The target is a Tyr recombinase domain-containing protein from Subdoligranulum variabile.

Target sequence: MARADWVQPDFLGLVLQSLMPANRLVLLLMMQTGLRVGDALALRSEQLRSGQRITIKEEKTGKSRRIYIKKPLYDALLAQCGRWWVFSGRLDERRHRSRQAVWKDLKRSAALWRAPLDAGGKTNWGTHTARKVWAVAELKRTGSIQTVQREMNHSSPEITYLYALADVIAARRTPAGGAQKATSKRPGRG

Starting minibinder sequence: DEERLERAEELNEEIERMIRRMRRMIERLIYHPEEISRRKLRRLRRLLRRIIRRLSQFAEVLGGNLEFIDNAEFFVNVLIAPAIWIEKQERKLQ

Structure prediction before any mutation:
Amino acid sequence: MARADWVQPDFLGLVLQSLMPANRLVLLLMMQTGLRVGDALALRSEQLRSGQRITIKEEKTGKSRRIYIKKPLYDALLAQCGRWWVFSGRLDERRHRSRQAVWKDLKRSAALWRAPLDAGGKTNWGTHTARKVWAVAELKRTGSIQTVQREMNHSSPEITYLYALADVIAARRTPAGGAQKATSKRPGRG
Amino acid sequence: DEERLERAEELNEEIERMIRRMRRMIERLIYHPEEISRRKLRRLRRLLRRIIRRLSQFAEVLGGNLEFIDNAEFFVNVLIAPAIWIEKQERKLQ
């Protein structure tokens, strides 16, 4: 019974790992907490810094909801959060990252891997993707968060080179839009 | 400048084609894990290295073009996933 009736963990890992780092964290947060994408993107840095247990008011329902962010994800979110938003906009740090940017990246990644998130063979990464990914969340321990955190340990030469190349590419983008170059680099990291 | 743009477009398309090829190889092995072997993982790693070389060349000709910069970032992230997956499979065969 090698063929499961559910999403293969390796596919989910490949899709998630292929996302831009910030977008991957948005989806991991949605998977762990069940938040809708809009509520995940609206999480403020001050809320995150208050601790792993956070009360939010859901945009669509108006209901208050308590979420708990497990330590590995919590630490990853803290390491990259902006001044105002956990997920800052790339062109304007005073705005959070757009849901369109997240969904565009996810659809591109899912199409690349032909990742069937349901048994019907069609992948609906739009409105129902978070629910499908949430249903697989208990299986993610083999793919998503572990993969991100282990990338720093004993990486192959290819992985090491790719991270170096990522830095070179990112540097070409950063100062063009009038962004505060000095403030976008997190001080104190060493 | 026109030559740089044409080169960037060629590299972008070539990298996409090679990534689709690597995707097909990995997809086959995910759905048929009994076919995973040291030989197939070495072939995947060789293809990965070829793609990385093209991506390095692409990075040199991006200019200020935001679409190419976005694509280059996407390609880096896409390539990290199979690199990690290959390493994991190699460890399982040990």

All structures and binding effects described here come from computation, not from experiment.

## Mutant 1

Arg24→Tyr + Ile52→Val + Glu73→Arg is predicted to weaken binding relative to the starting design. The mutant cannot be placed reliably on the target, so only the old contacts offer clues. Binder Ile52 rests against target Glu158, Tyr161 and Leu162, and valine is shorter. Binder Glu73 pairs with target Arg173, which an arginine could repel. Either change might contribute, while binder Arg24 has little contact to lose.

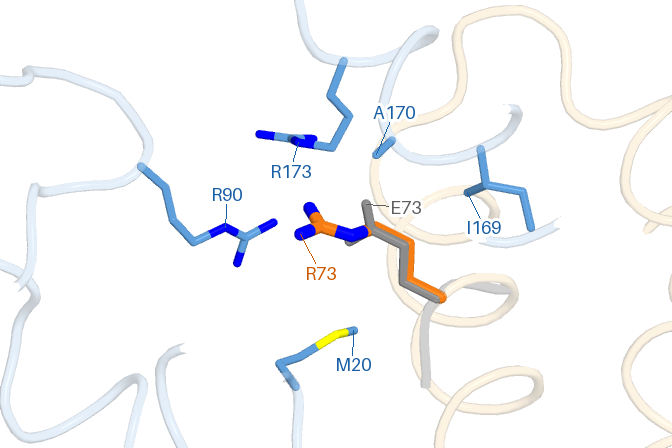
Glu73→Arg near target Met20, Ile169 and Arg173, with the old side chain gray, the new one orange and target residues blue. These views use one predicted model apiece and draw its polar contacts as dashes; only those that persist from model to model count as bonds in the text.

## Mutant 2

With Arg45→Gly + Leu62→Tyr + Glu87→Arg, predicted binding is weaker, and the pose is uncertain. Glycine cannot keep binder Arg45's salt bridge to target Glu158 and may destabilize helix 2. Tyrosine also adds bulk where the binder's loop residue Leu62 meets target Ile169. These effects cannot be separated from the charge reversal at position 87.

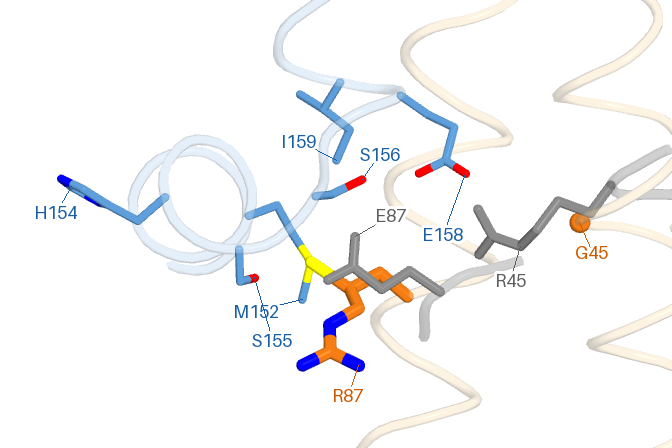
Glu87→Arg and Arg45→Gly, with target His154, Ser156, Glu158 and Ile159.

## Mutant 3

Ile52→Arg + Leu62→Arg + Ile69→Val is less likely to bind, by the model. No dependable pose emerges. Arginines replace two nonpolar binder residues that contact target Leu162 and Ile169, respectively, and burying charge there is plausibly costly. Valine also shortens the binder side chain lying against target Arg172 and Arg173.

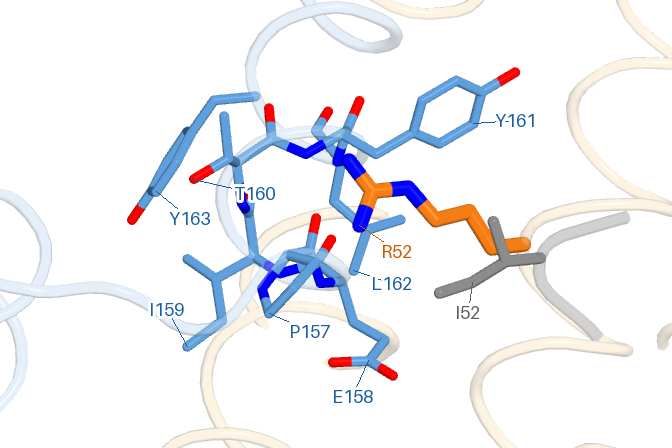
Ile52→Arg, laid onto the earlier design's pose, with target Glu158, Tyr161 and Leu162.

## Mutant 4

Glu87→Asn is predicted to strengthen binding and becomes the running best. Both side chains, on binder helix 3, only graze target Ser156 and Ile159. Nearby, binder Arg91 gains a salt bridge to target Glu151, while binder Ile84 loses contact with Ile159. Removing a negative charge one turn from Arg91 may free that arginine to pair with the target.

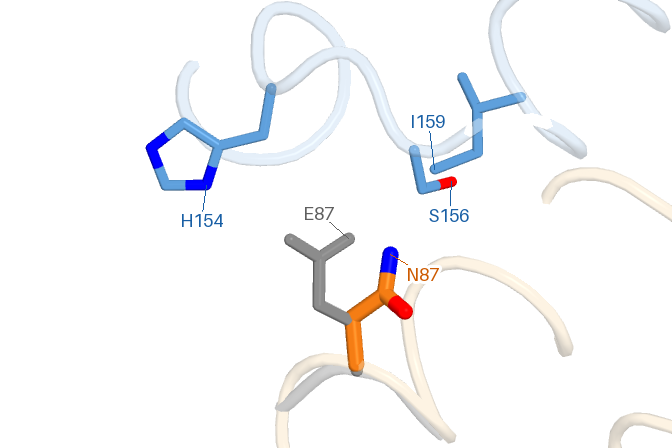
Glu87→Asn beside target His154, Ser156 and Ile159.

## Mutant 5

Lys88→Arg leaves predicted binding about the same. The binder's lysine makes only marginal contact with target Asp10, whereas arginine forms a salt bridge with it. An ion pair must compete with water, which may explain the lack of benefit. Lys88 stays.

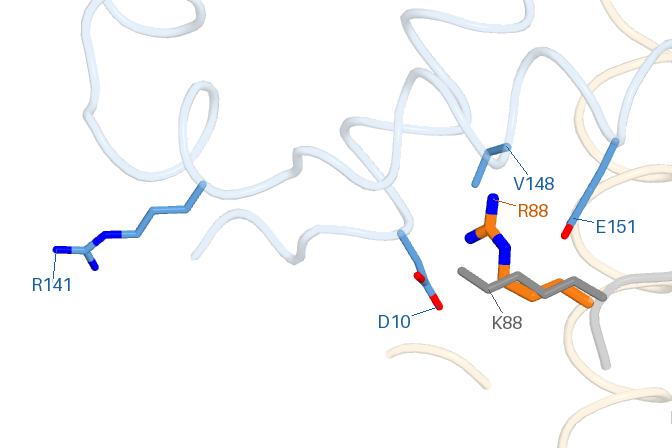
Lys88→Arg, with target Asp10 and Glu151.

## Mutant 6

Predicted binding is far weaker for Arg23→Leu + Ala72→Glu + Gln89→Leu, which has no trustworthy pose. Leucine cannot make the hydrogen bond from binder Arg23 to the backbone of target Leu112. Glutamate introduces a charge where binder Ala72 touches nonpolar target Ile169, a plausible penalty, though not one tested alone. Binder Gln89 only skims the target.

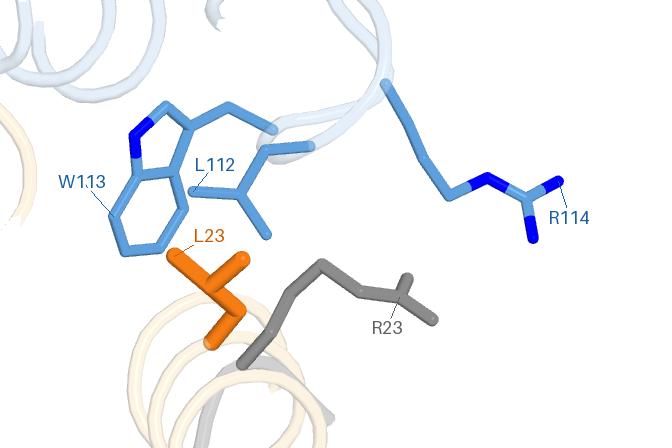
Arg23→Leu, laid onto the earlier design's pose, with target Leu112, Trp113 and Arg114.

## Mutant 7

Arg23→Gln + Pro82→Ala + Ile84→Met makes predicted binding far stronger, and all three mutations enter the running best.

On binder helix 1, Gln23 gives up the hydrogen bond to target Leu112 but still lies against Leu112 and Trp113, without placing a positive charge beside Arg114. Mutant 6 also removes that charge, so its removal is no guarantee of improvement. Binder Ala82 touches target Trp113 less than proline does, but it restores a backbone amide hydrogen and may make helix 3 more regular. The flexible binder Met84 keeps contact with target Gln17 and Met152 and trades Glu151 for nonpolar Ile159.

Elsewhere, binder Phe74 gains target Ser109 and Leu112, and Val76 gains Leu165, while helices 1 and 2 shed some contacts. This suggests a better-seated helix 3, although no single mutation can be credited.

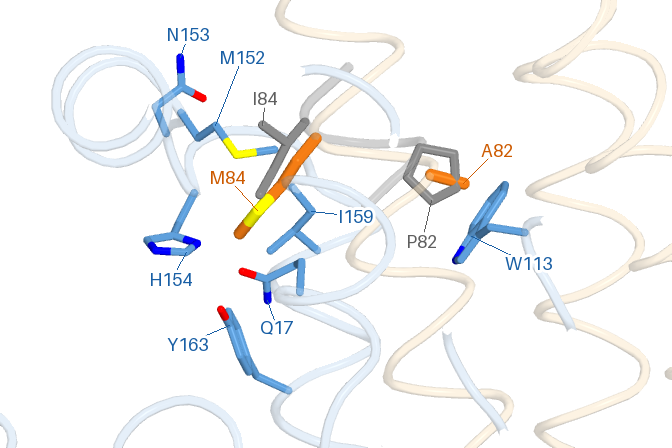
Ile84→Met and Pro82→Ala, with target Gln17, Trp113, Met152 and Ile159.

## Mutant 8

Glu60→Gln + Glu73→Thr + Arg91→Lys is expected neither to help nor to hurt, and is not kept. Binder positions 60 and 91 have little target contact in the running best. Binder Thr73 retains target Met20 but loses Ile169 and the salt bridges to Arg90 and Arg173, suggesting that these bridges are dispensable.

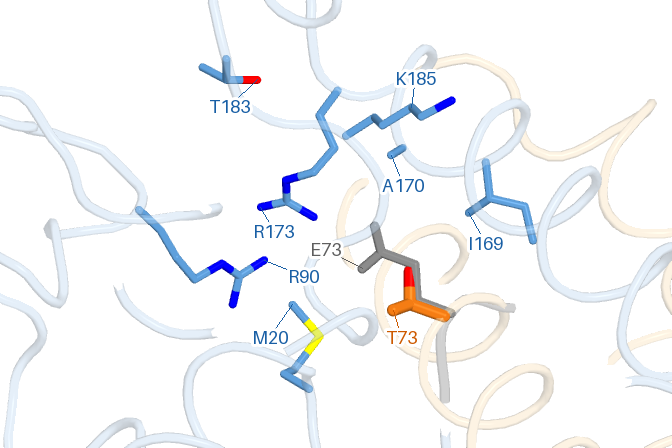
Glu73→Thr, with target Met20, Arg90, Ile169 and Arg173.

## Mutant 9

Glu73→Ala + Phe74→Ser + Arg91→Asn is much less likely to bind, by the model. Binder Ala73 keeps only a faint contact with target Ile169, and Asn91 makes no lasting contact. Binder Ser74 hydrogen-bonds to target Arg108 but cannot cover Arg108, Ser109 and Leu112 as the phenyl ring does. Neighboring binder Asn71 and Val78 lose contacts too. Since positions 73 and 91 tolerate change in mutant 8, the missing ring is the leading suspect, though alanine's small size may add to the loss.

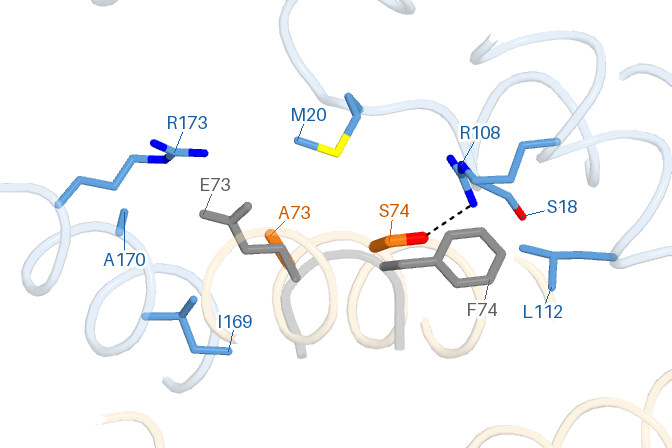
Glu73→Ala and Phe74→Ser, with target Met20, Arg108, Leu112 and Arg173.

## Mutant 10

Ala72→Met has little effect on predicted binding. Methionine keeps target Ile169 and reaches Leu165, but binder Leu55, Leu62 and Ile69 lose their contacts with target Leu165, Ile169 and Arg172, respectively. The larger side chain seems to take over surface that its neighbors already cover. Ala72 remains.

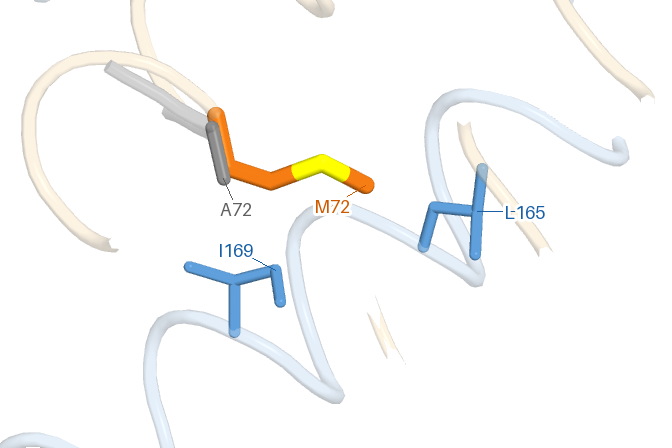
Ala72→Met beside target Leu165 and Ile169.

## Mutant 11

With Asp70→Glu, predicted binding is essentially unchanged. Binder Asp70 forms a salt bridge with target Arg173, while the longer glutamate only brushes Arg173 and Arg108. This ion pair appears to contribute little, and the running best stands.

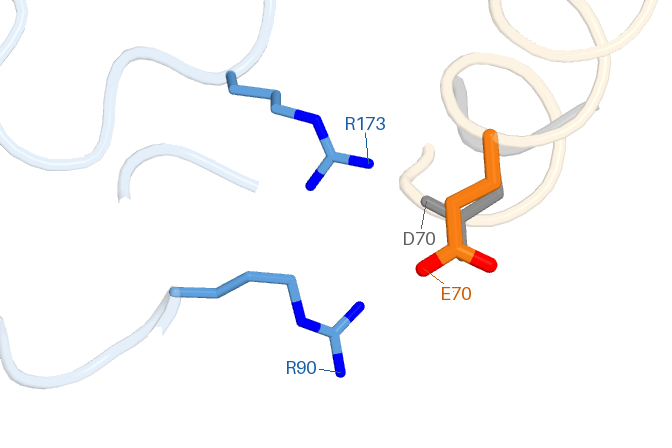
Asp70→Glu, with target Arg90 and Arg173.

## Mutant 12

Glu73→Arg + Val78→Leu + Asn87→His is expected to hurt binding greatly. Binder Arg73 still lies against target Met20 and Ile169, but replaces the salt bridges with a like charge close to Arg173. Binder Leu78 meets target Leu112 and Trp113 just as valine does, and His87 gains Met152. Repulsion at position 73 would also fit mutant 1, although both mutants carry other changes.

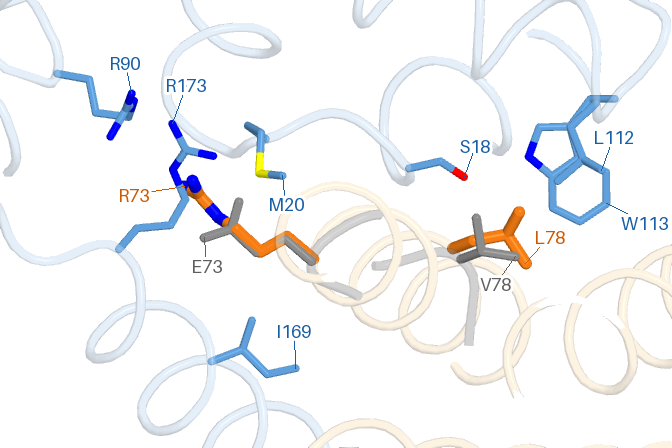
Glu73→Arg and Val78→Leu, with target Arg90, Leu112, Trp113 and Arg173.

## Mutant 13

Gly63→Trp neither strengthens nor weakens predicted binding appreciably. In this binder loop, tryptophan leans on target Arg172, which glycine scarcely reaches, but adjacent Leu62 loses target Ile169. The gain and loss may cancel, and glycine is retained.

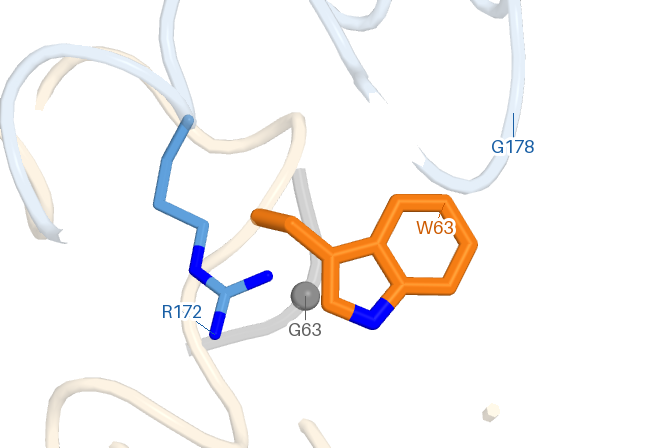
Gly63→Trp, with target Arg172 and Gly178.

## Mutant 14

Glu73→Ile is about as likely to bind as the running best, by the model. Binder Ile73 gives up the salt bridges but keeps target Met20 and Ile169 and adds Ala170. Nonpolar contact can apparently stand in for ion pairing here, consistent with the tolerance for threonine. Glu73 stays.

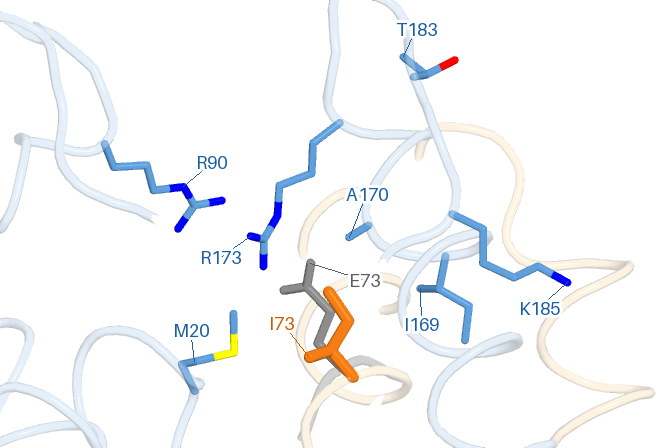
Glu73→Ile, with target Met20, Ile169, Ala170 and Arg173.

## Mutant 15

Ile26→Leu + Ile30→Asp + Phe74→His is predicted to weaken binding sharply. The pose shifts, and none of the new side chains holds a lasting target contact. Binder Ile26 loses target Trp113, Ile30 loses Asp10 and Phe11, and Phe74's patch is vacated. Other helix 1 contacts disappear as well. Aspartate could be repelled by target Asp10, and histidine is more polar than phenylalanine, but the shift prevents assigning blame to one mutation.

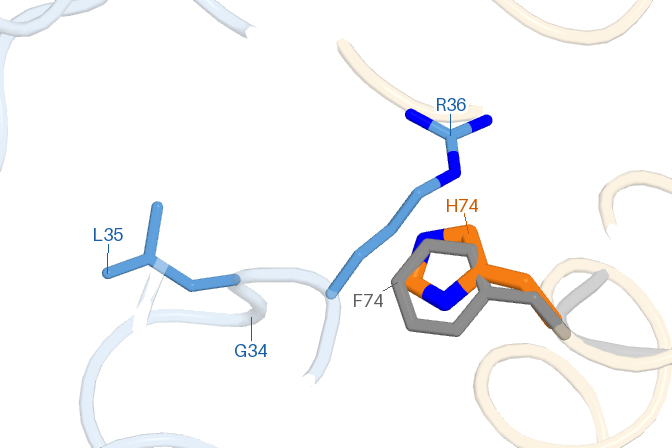
Phe74→His, with the old binder laid onto the new pose, near target Gly34, Leu35 and Arg36.

## The final design

The best design overall is mutant 7, carrying Arg23→Gln + Pro82→Ala + Ile84→Met + Glu87→Asn. Its predicted binding is far stronger than that of the starting design, and its interface is modelled with confidence.

Final sequence: DEERLERAEELNEEIERMIRRMQRMIERLIYHPEEISRRKLRRLRRLLRRIIRRLSQFAEVLGGNLEFIDNAEFFVNVLIAAAMWINKQERKLQ

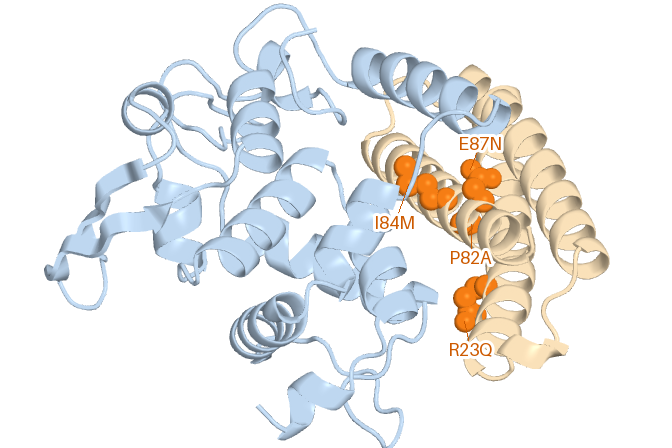
The whole final complex, with the target pale blue, the binder pale orange and side chains that differ from the start as orange spheres.

The predictions favor a largely nonpolar interface centered on binder helix 3. Phe74 and Val78 meet target Leu112, Val76, Leu79 and Ile80 gather around target Leu162, and Met84 reaches target Met152 and Ile159. Binder Ile26 and Ile30 on helix 1 cover target Trp113 and Phe11, while Ile52 and Leu55 on helix 2 cover Leu162 and Leu165. Many of these positions are never varied, so their importance is inferred from contacts.

The favored binder has neutral, polar residues at 23 and 87, alanine in place of proline at 82, and a large hydrophobic ring at 74. Position 73 accepts glutamate, threonine or isoleucine. Extra bulk at 63 or 72 and arginine at 88 bring no predicted gain.

On the evidence of combined mutations, the predictions argue against arginine at binder position 73, polar replacements for Phe74, loss of Arg45, and charges at the nonpolar positions 30, 52, 62 and 72.